# A minibinder against single-stranded DNA-binding protein

The target is single-stranded DNA-binding protein from Gammaproteobacteria.

Target sequence: MSNDLNRCEFIGRLGADPDLNFTAKGVAVARFSLAVNKRWKDRGSGVQQEDTQWIRIVAFRGLAEVCGQYLSRGSRIFIAGEMKNRTFQDGERERRVTEIIAQEMLMLDSRGSRSATPDTSSPHRSWGQMHPAYKKD

Starting binder sequence: GPPYKAYEVELSNGTRLLAFTRRSAEHVARILRRMRRRRLADTIDPRAEVLRVRNLETGVETDVRGVPDQ

Computed backbone of the complex, before any changes:
């Protein structure tokens, strides 16, 4: 029973606001996709090239709540986590998905002391009321 | 709800970043070095240095330059 190394790190931007849900037991789960860009100049043609990889991120518990509260489409972040491949049935088909279970998150956008205008366009920010499972009951 | 274990990281150029684990706050210098090596274009200047880390829950600050982290 060894604990092998499983760690991935990414810097990228969210493609959409996080999807924040709660389990029946009140465990928060946040899901979002992170666009990770690579740019280079093609040696033969000299033309600038670009590739974008979309990384599926899943966060749980407190980190999920933070992602739901602070992140929106276009947010630039650092994420570190563990790669998880899982399968599920889609009708008769078996499908595979690769997700990164987030362990660390750092916002790479400057904090709002230089921008006084609150973001009112994001459902997550407008939804700033706590989910009932997180009120101190 | 309240952010769990939020840290504010102040950079030498006045930029302030939010980190949501102590490890991420401690990693900021390494992350900035990686951004410099990859020449990532962004709104933050990756050549800036970390000056201070403040725990937003407790208000405790640690001056990172020239002072060992306690």
């Amino acid at each position: 029973m060894s604990n092998d190394l499983n760690r991935c790190e990414f810097i990228g931007r969210l493609g959409a606001d996080p999807d924040l849900n709660f389990t029946a037991k009140g465990v928060a789960v946040a899901r979002f996709s992170l666009a990770v860009n690579k740019r280079w100049k093609d040696r033969g043609s000299g033309v600038q090239q670009e590739d974008t990889q979309w990384i599926r991120i899943v966060a749980f518990r407190g980190l999920a709540e933070v992602c739901g509260q602070y992140l929106s489409r276009g947010s630039r972040i650092f994420i570190a986590g563990e790669m998880k491949n899982r399968t599920f049935q889609d009708g008769e088909r078996e499908r595979r998905v690769t997700e990164i279970i987030a362990q660390e998150m750092l916002m790479l956008d400057s904090r709002g002391s230089r921008s006084a205008t609150p973001d009112t366009s994001s459902p997550h920010r407008s939804w700033g009321q706590m989910h009932p499972a997180y009120k101190k009951d | 709800g309240p952010p769990y274990k939020a840290y504010e990281v102040e950079l030498s150029n006045g930029t302030r970043l939010l980190a949501f684990t102590r490890r991420s706050a401690e990693h900021v210098a390494r992350i900035l070095r990686r951004m410099r090596r990859r020449r990532l274009a962004d709104t933050i200047d990756p050549r800036a240095e970390v000056l201070r880390v403040r725990n937003l829950e407790t208000g405790v600050e640690t001056d990172v330059r020239g002072v060992p982290d306690q």

All structures and binding effects described here are computed predictions, and none has been measured.

## The binder's loops

The first variant replaces R with K at position 23 and comes out level with the parent sequence in the prediction. R23, in the loop before helix 1, forms a salt bridge with target E104. Lysine keeps the charge and the contact but not the bridge, which therefore seems dispensable. The starting design remains the parent sequence, the one on which variants are built until another comes out ahead.

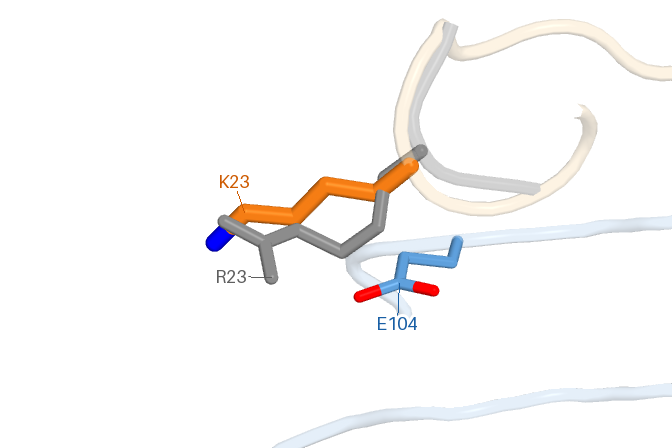
R to K at position 23, with the old side chain in gray, the new one in orange and target E104 in blue. Throughout, dashed lines are the polar contacts of just the one model drawn; the text goes by what most predictions agree on, which may be fewer bonds.

Y to W at position 4, in the N-terminal loop, leaves predicted binding about the same. Tyrosine lies against target G62, L63 and V66, whereas the larger tryptophan meets E65, V66 and Q69. The binder shifts and its L18 leaves target Y70, so contacts are exchanged without evident gain.

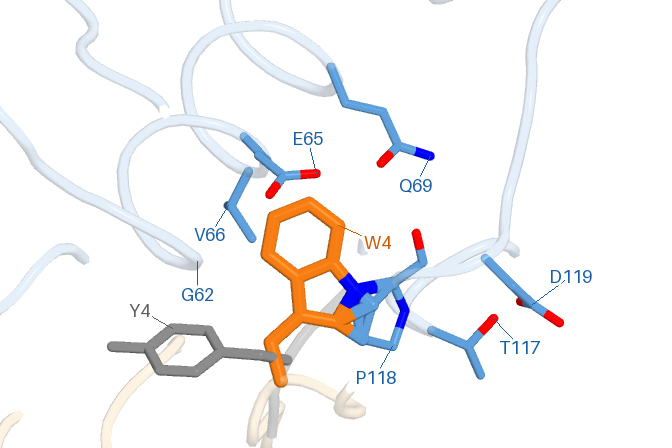
Y to W at position 4, with target G62, E65, V66 and Q69.

Next door, P to L at position 3 makes no appreciable difference to the prediction. Proline rests on target Y70, while leucine only grazes it, suggesting that this contact contributes little.

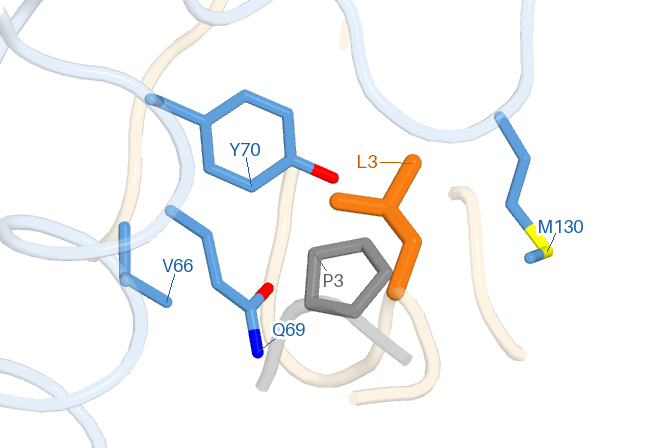
P to L at position 3, with target V66, Q69 and Y70.

With S to L at position 24, predicted binding again holds steady. The small loop serine hardly reaches the target, and leucine adds a nonpolar contact with target L106. However, the binder moves and its R23 no longer rests against target E104, which may cancel the benefit.

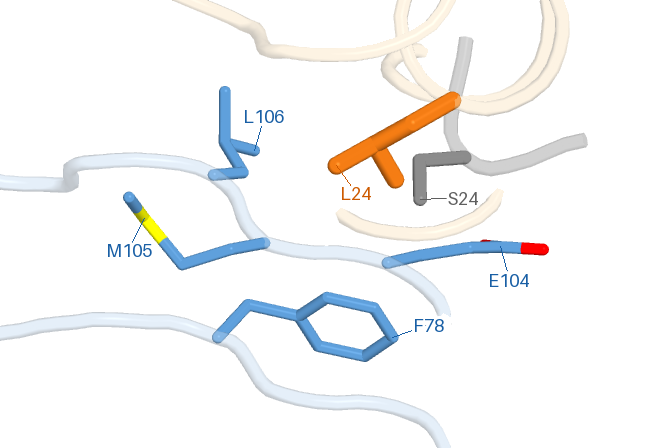
S to L at position 24, with target F78, E104, M105 and L106.

L to D at position 56 is predicted to be neutral. Neither residue at this loop position touches the target consistently, so the new charge has no obvious partner. Like all the preceding variants, this one loses the backbone hydrogen bond between binder G1 and target Q69, apparently at little cost.

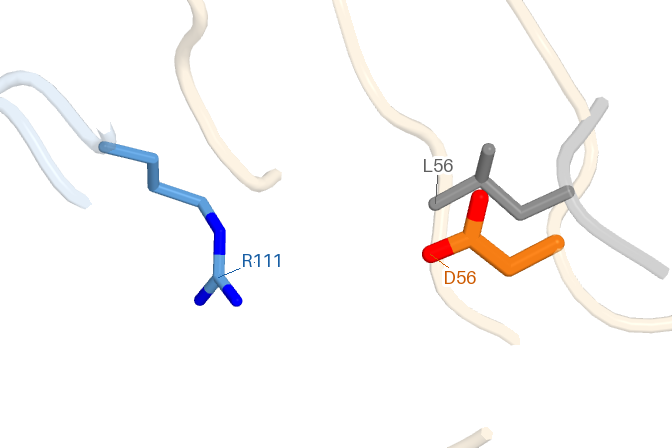
L to D at position 56, with target R111.

## Strand 2, helix 1 and their surroundings

A variant combining L to I at position 18, T to R at position 43 and L to Y at position 56 ties with the parent sequence in the prediction. In strand 2, I18 keeps leucine's backbone hydrogen bond to target M107 but loses target Y70. In the loops, Y56 reaches target R125, W127 and M130, while R43 meets target D109 but brings its positive charge near target R13. The binder shifts, and gains plausibly offset losses.

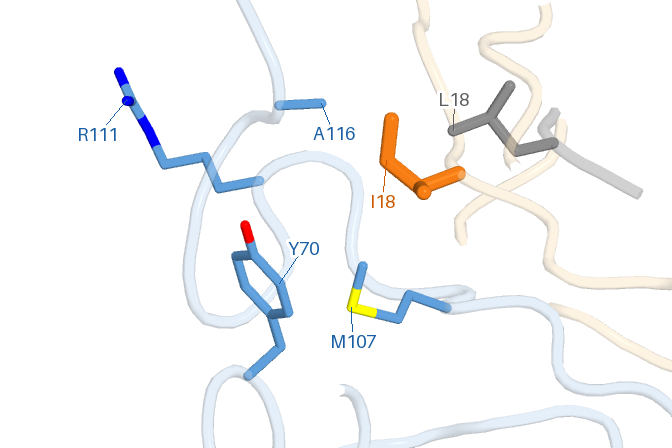
L to I at position 18, with target Y70 and M107.

Y to P at position 4, T to V at position 21 and M to L at position 35 are together predicted to strengthen binding greatly. P4 retains only target L63 among tyrosine's partners. In strand 2, V21 settles against target E104, which threonine only brushes. In helix 1, L35 keeps methionine's contact with target I11 and trades target L108 for F78.

The binder also repositions, bringing its A19 onto target L106, while its F20 leaves target M107. Compact nonpolar side chains may allow a closer fit, though no single replacement can take the credit. This variant becomes the parent sequence.

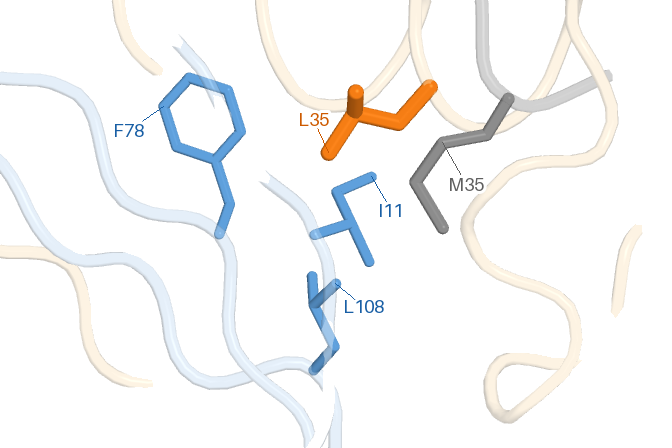
M to L at position 35, with the old binder laid onto the new pose beside target I11, F78 and L108.

The next variant carries R to T at position 22, R to Y at position 34 and E to I at position 57, and it comes out behind in the prediction. Loop residue T22 loses arginine's hydrogen bond to target Q103. It also removes a positive charge near target R7, but binder R23 now approaches that residue instead. On helix 1, Y34 gives up the salt bridge to target E9, while loop position 57 has no lasting contact before or after. Either lost polar interaction could matter.

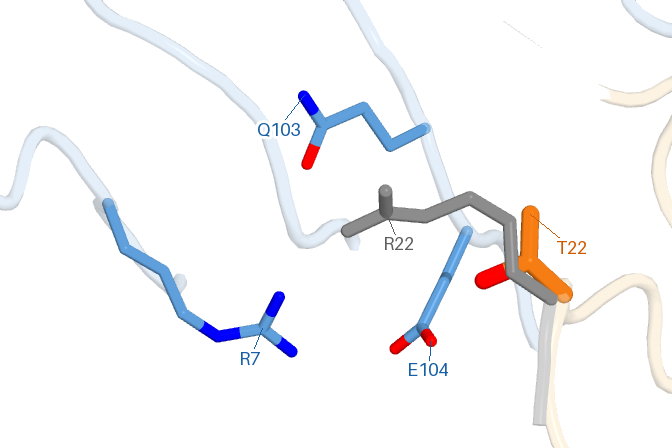
R to T at position 22, with target R7, Q103 and E104.

On its own, R to A at position 34 is predicted to weaken binding. Alanine has neither the reach nor the charge to pair with target E9. Elsewhere, binder I31 leaves target L106, and binder D42 loses its salt bridge to target R76. Both variants at position 34 fit the idea that arginine helps hold the helix in place.

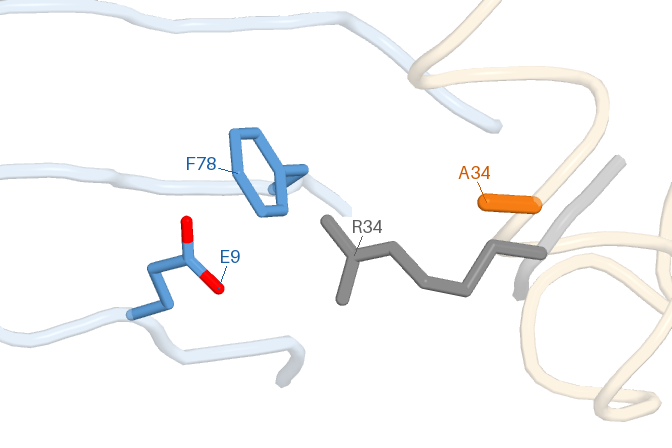
R to A at position 34, with target E9 and F78.

L to P at position 18, V to L at position 21 and A to V at position 41 jointly fall behind the parent sequence in the prediction. The strand residues keep their target partners, Y70 and M107 for P18 and E104 for L21. Loop residue V41 gains target L108, while binder I31 loses target L106. These contacts do not readily explain the result. Proline generally suits strands poorly and may strain this one, although its backbone bond to target M107 persists in the model.

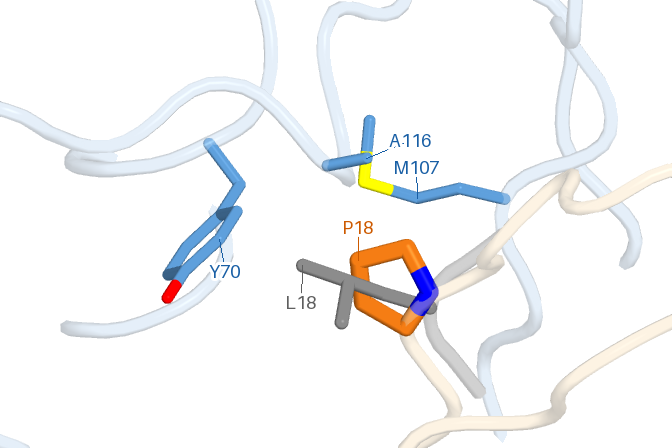
L to P at position 18, with target Y70 and M107.

Replacing F with N at position 20, in strand 2, weakens predicted binding. Phenylalanine covers a hydrophobic patch formed by target L63, V66 and M105. The smaller, polar asparagine preserves the backbone hydrogen bond to M105 but lies against L63 alone, and binder I31 again leaves target L106. Backbone pairing seems insufficient without a side chain that covers the patch.

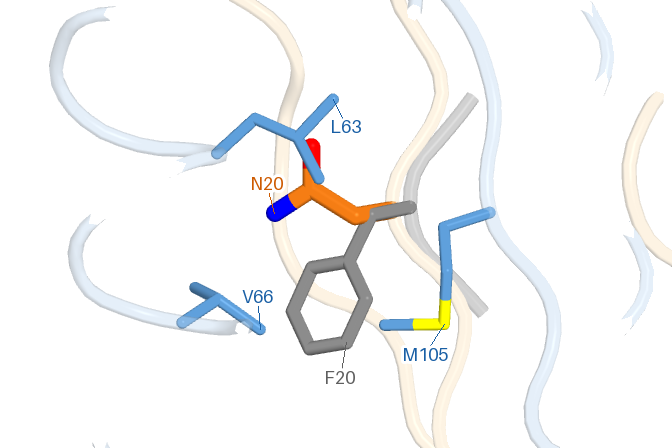
F to N at position 20, with target L63, V66 and M105.

## The loop after helix 1 and the strand edge

V to F at position 28, D to W at position 42 and T to H at position 43 put the next variant far behind in the prediction. It cannot be placed reliably on the target, so its contacts are unknown. In the parent sequence, loop residue D42 pairs with target R76, while T43 leans on R76 and hydrogen bonds to the backbone of target L108. V28, in helix 1, has no regular target partner. Larger rings could disrupt the loop's interactions or crowd the binder's own fold.

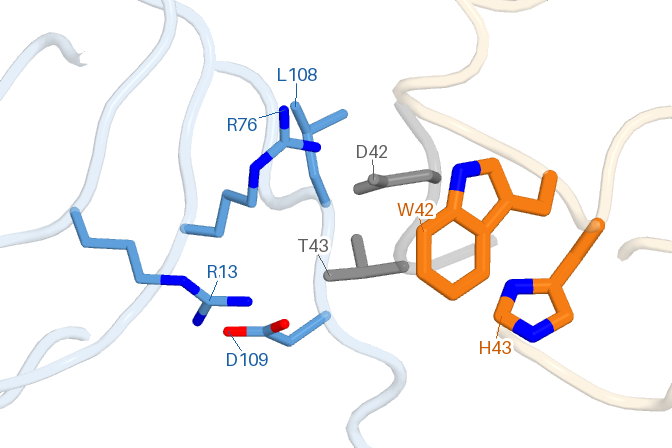
T to H at position 43 and D to W at position 42, laid onto the earlier design's pose beside target R13, R76, L108 and D109.

F to K at position 20 is predicted to weaken binding. Lysine's long chain reaches target G62, L63 and V66, and the backbone bond to target M105 survives, but phenylalanine's packing against M105 is gone. Binder T15 and I31 also lose target S110 and L106, respectively. As with asparagine, a polar end group appears to be a poor substitute for the ring on this greasy surface.

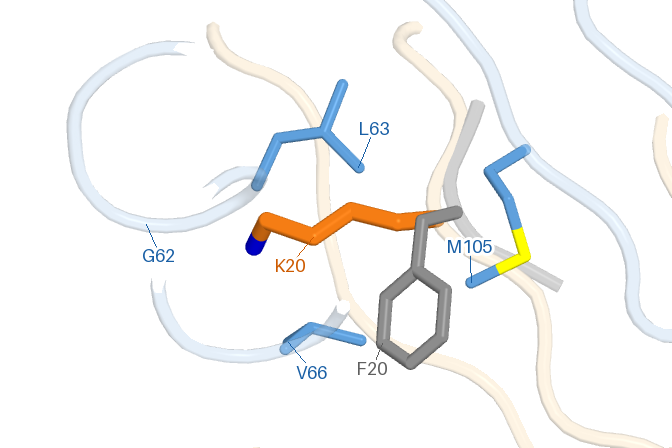
F to K at position 20, with target G62, L63, V66 and M105.

Another variant makes the replacements P to Y at position 4, V to T at position 21 and T to S at position 43, and comes out far behind in the prediction. Y4 returns to target G62 and V66, and T21 only skims target E104. S43 keeps the hydrogen bond to target L108 but, lacking threonine's methyl group, no longer rests on target R76.

As the binder shifts, its A19 leaves target L106, its L35 leaves target F78, and its D42 loses the bridge to R76. L35 thus does not guarantee the favored fit, although the two reversions cannot be separated from the effect of serine.

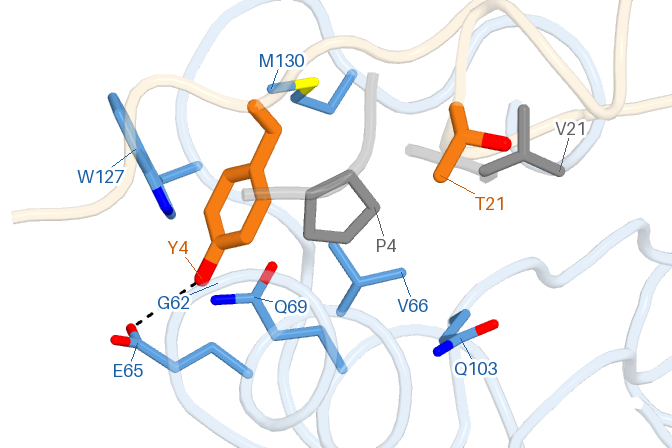
P to Y at position 4 and V to T at position 21, with the old binder laid onto the new pose near target G62, V66 and Q103.

Combining R to Y at position 34, D to F at position 42 and I to Y at position 44 is predicted to weaken binding sharply. No dependable bound arrangement emerges. In the parent sequence, R34 and D42 form salt bridges with target E9 and R76, while loop residue I44 is only at the fringe of target L108. Removing both charges is a plausible cause, and the added aromatic bulk may contribute.

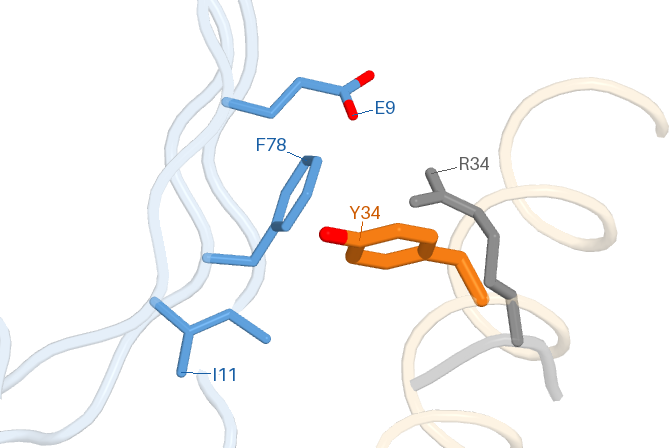
R to Y at position 34, with target E9, I11 and F78.

## Along strand 2 and helix 1

L to V at position 17, L to I at position 18 and A to L at position 19 leave the variant far behind in the prediction. Its position on the target is uncertain. In the parent sequence this stretch follows the target's strand, with L17 in light contact, L18 paired with target M107 and A19 against target L106. Since I18 is tolerated in an earlier combination, suspicion falls more on the other replacements. Leucine may be too large for alanine's space, but no variant tests this alone.

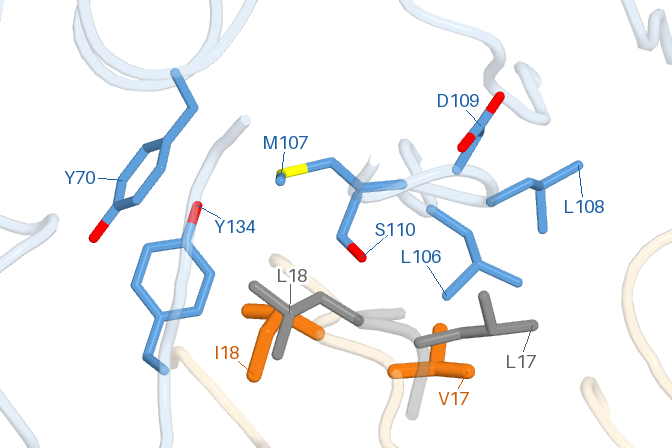
L to I at position 18 and L to V at position 17, with target Y70, L106, M107 and L108.

R to I at position 36, in helix 1, is predicted to strengthen binding greatly. Neither side chain makes a sustained contact with the target, so direct contacts do not explain the gain. Isoleucine might improve the binder's internal packing, or removing a charge might ease repulsion in an arginine-rich stretch, but both ideas are conjecture. The replacement is kept.

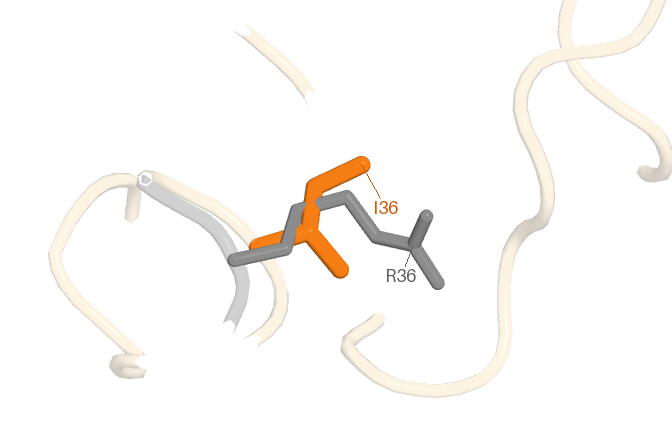
R to I at position 36, with the old binder laid onto the new pose and no target residue near enough to be drawn.

## The whole interface

The best design carries Y to P at position 4, T to V at position 21, M to L at position 35 and R to I at position 36. It comes out far ahead of the starting design in the prediction, and its interface is modelled with confidence.

Final binder sequence: GPPPKAYEVELSNGTRLLAFVRRSAEHVARILRRLIRRRLADTIDPRAEVLRVRNLETGVETDVRGVPDQ

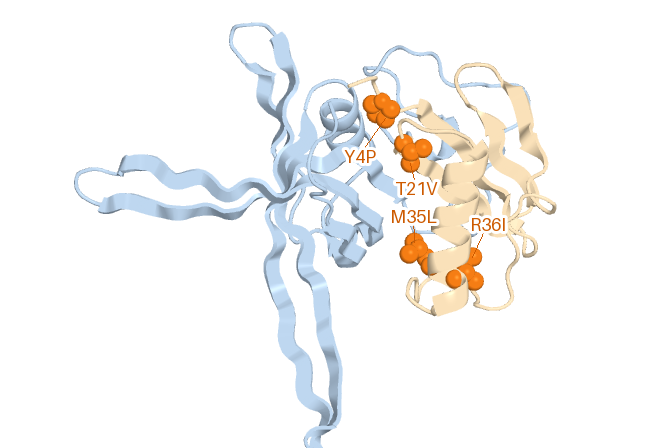
The final complex, with the target in pale blue, the binder in pale orange and the side chains that differ from the start as orange spheres.

The predictions favor a binder strand that pairs with the target's backbone, joining binder R16, L18 and F20 to target R111, M107 and M105, respectively. Hydrophobic side chains accompany this pairing. L18 lies against target Y70, M107, H131 and Y134, and the ring of F20 covers target V66, Y70 and M105. Between them, the small A19 meets target L106. P4, V21 and L35 are favored as a group, and isoleucine is preferred to arginine at position 36, away from direct contact.

On helix 1, the favored pattern is aliphatic side chains at positions 31 and 35 over the patch formed by target I11, F78 and L106. Complementary charges lie alongside, a positive R34 for target E9 and a negative D42 for target R76, with T43 bonding to the backbone of target L108. Single replacements support the roles of F20 and R34, whereas the case for D42 and T43 rests on combined ones.

The predictions argue against polar or charged residues at position 20 and against removing the charge at position 34. More tentatively, they disfavor proline or extra bulk within strand 2, and aromatic rings at positions 42 to 44.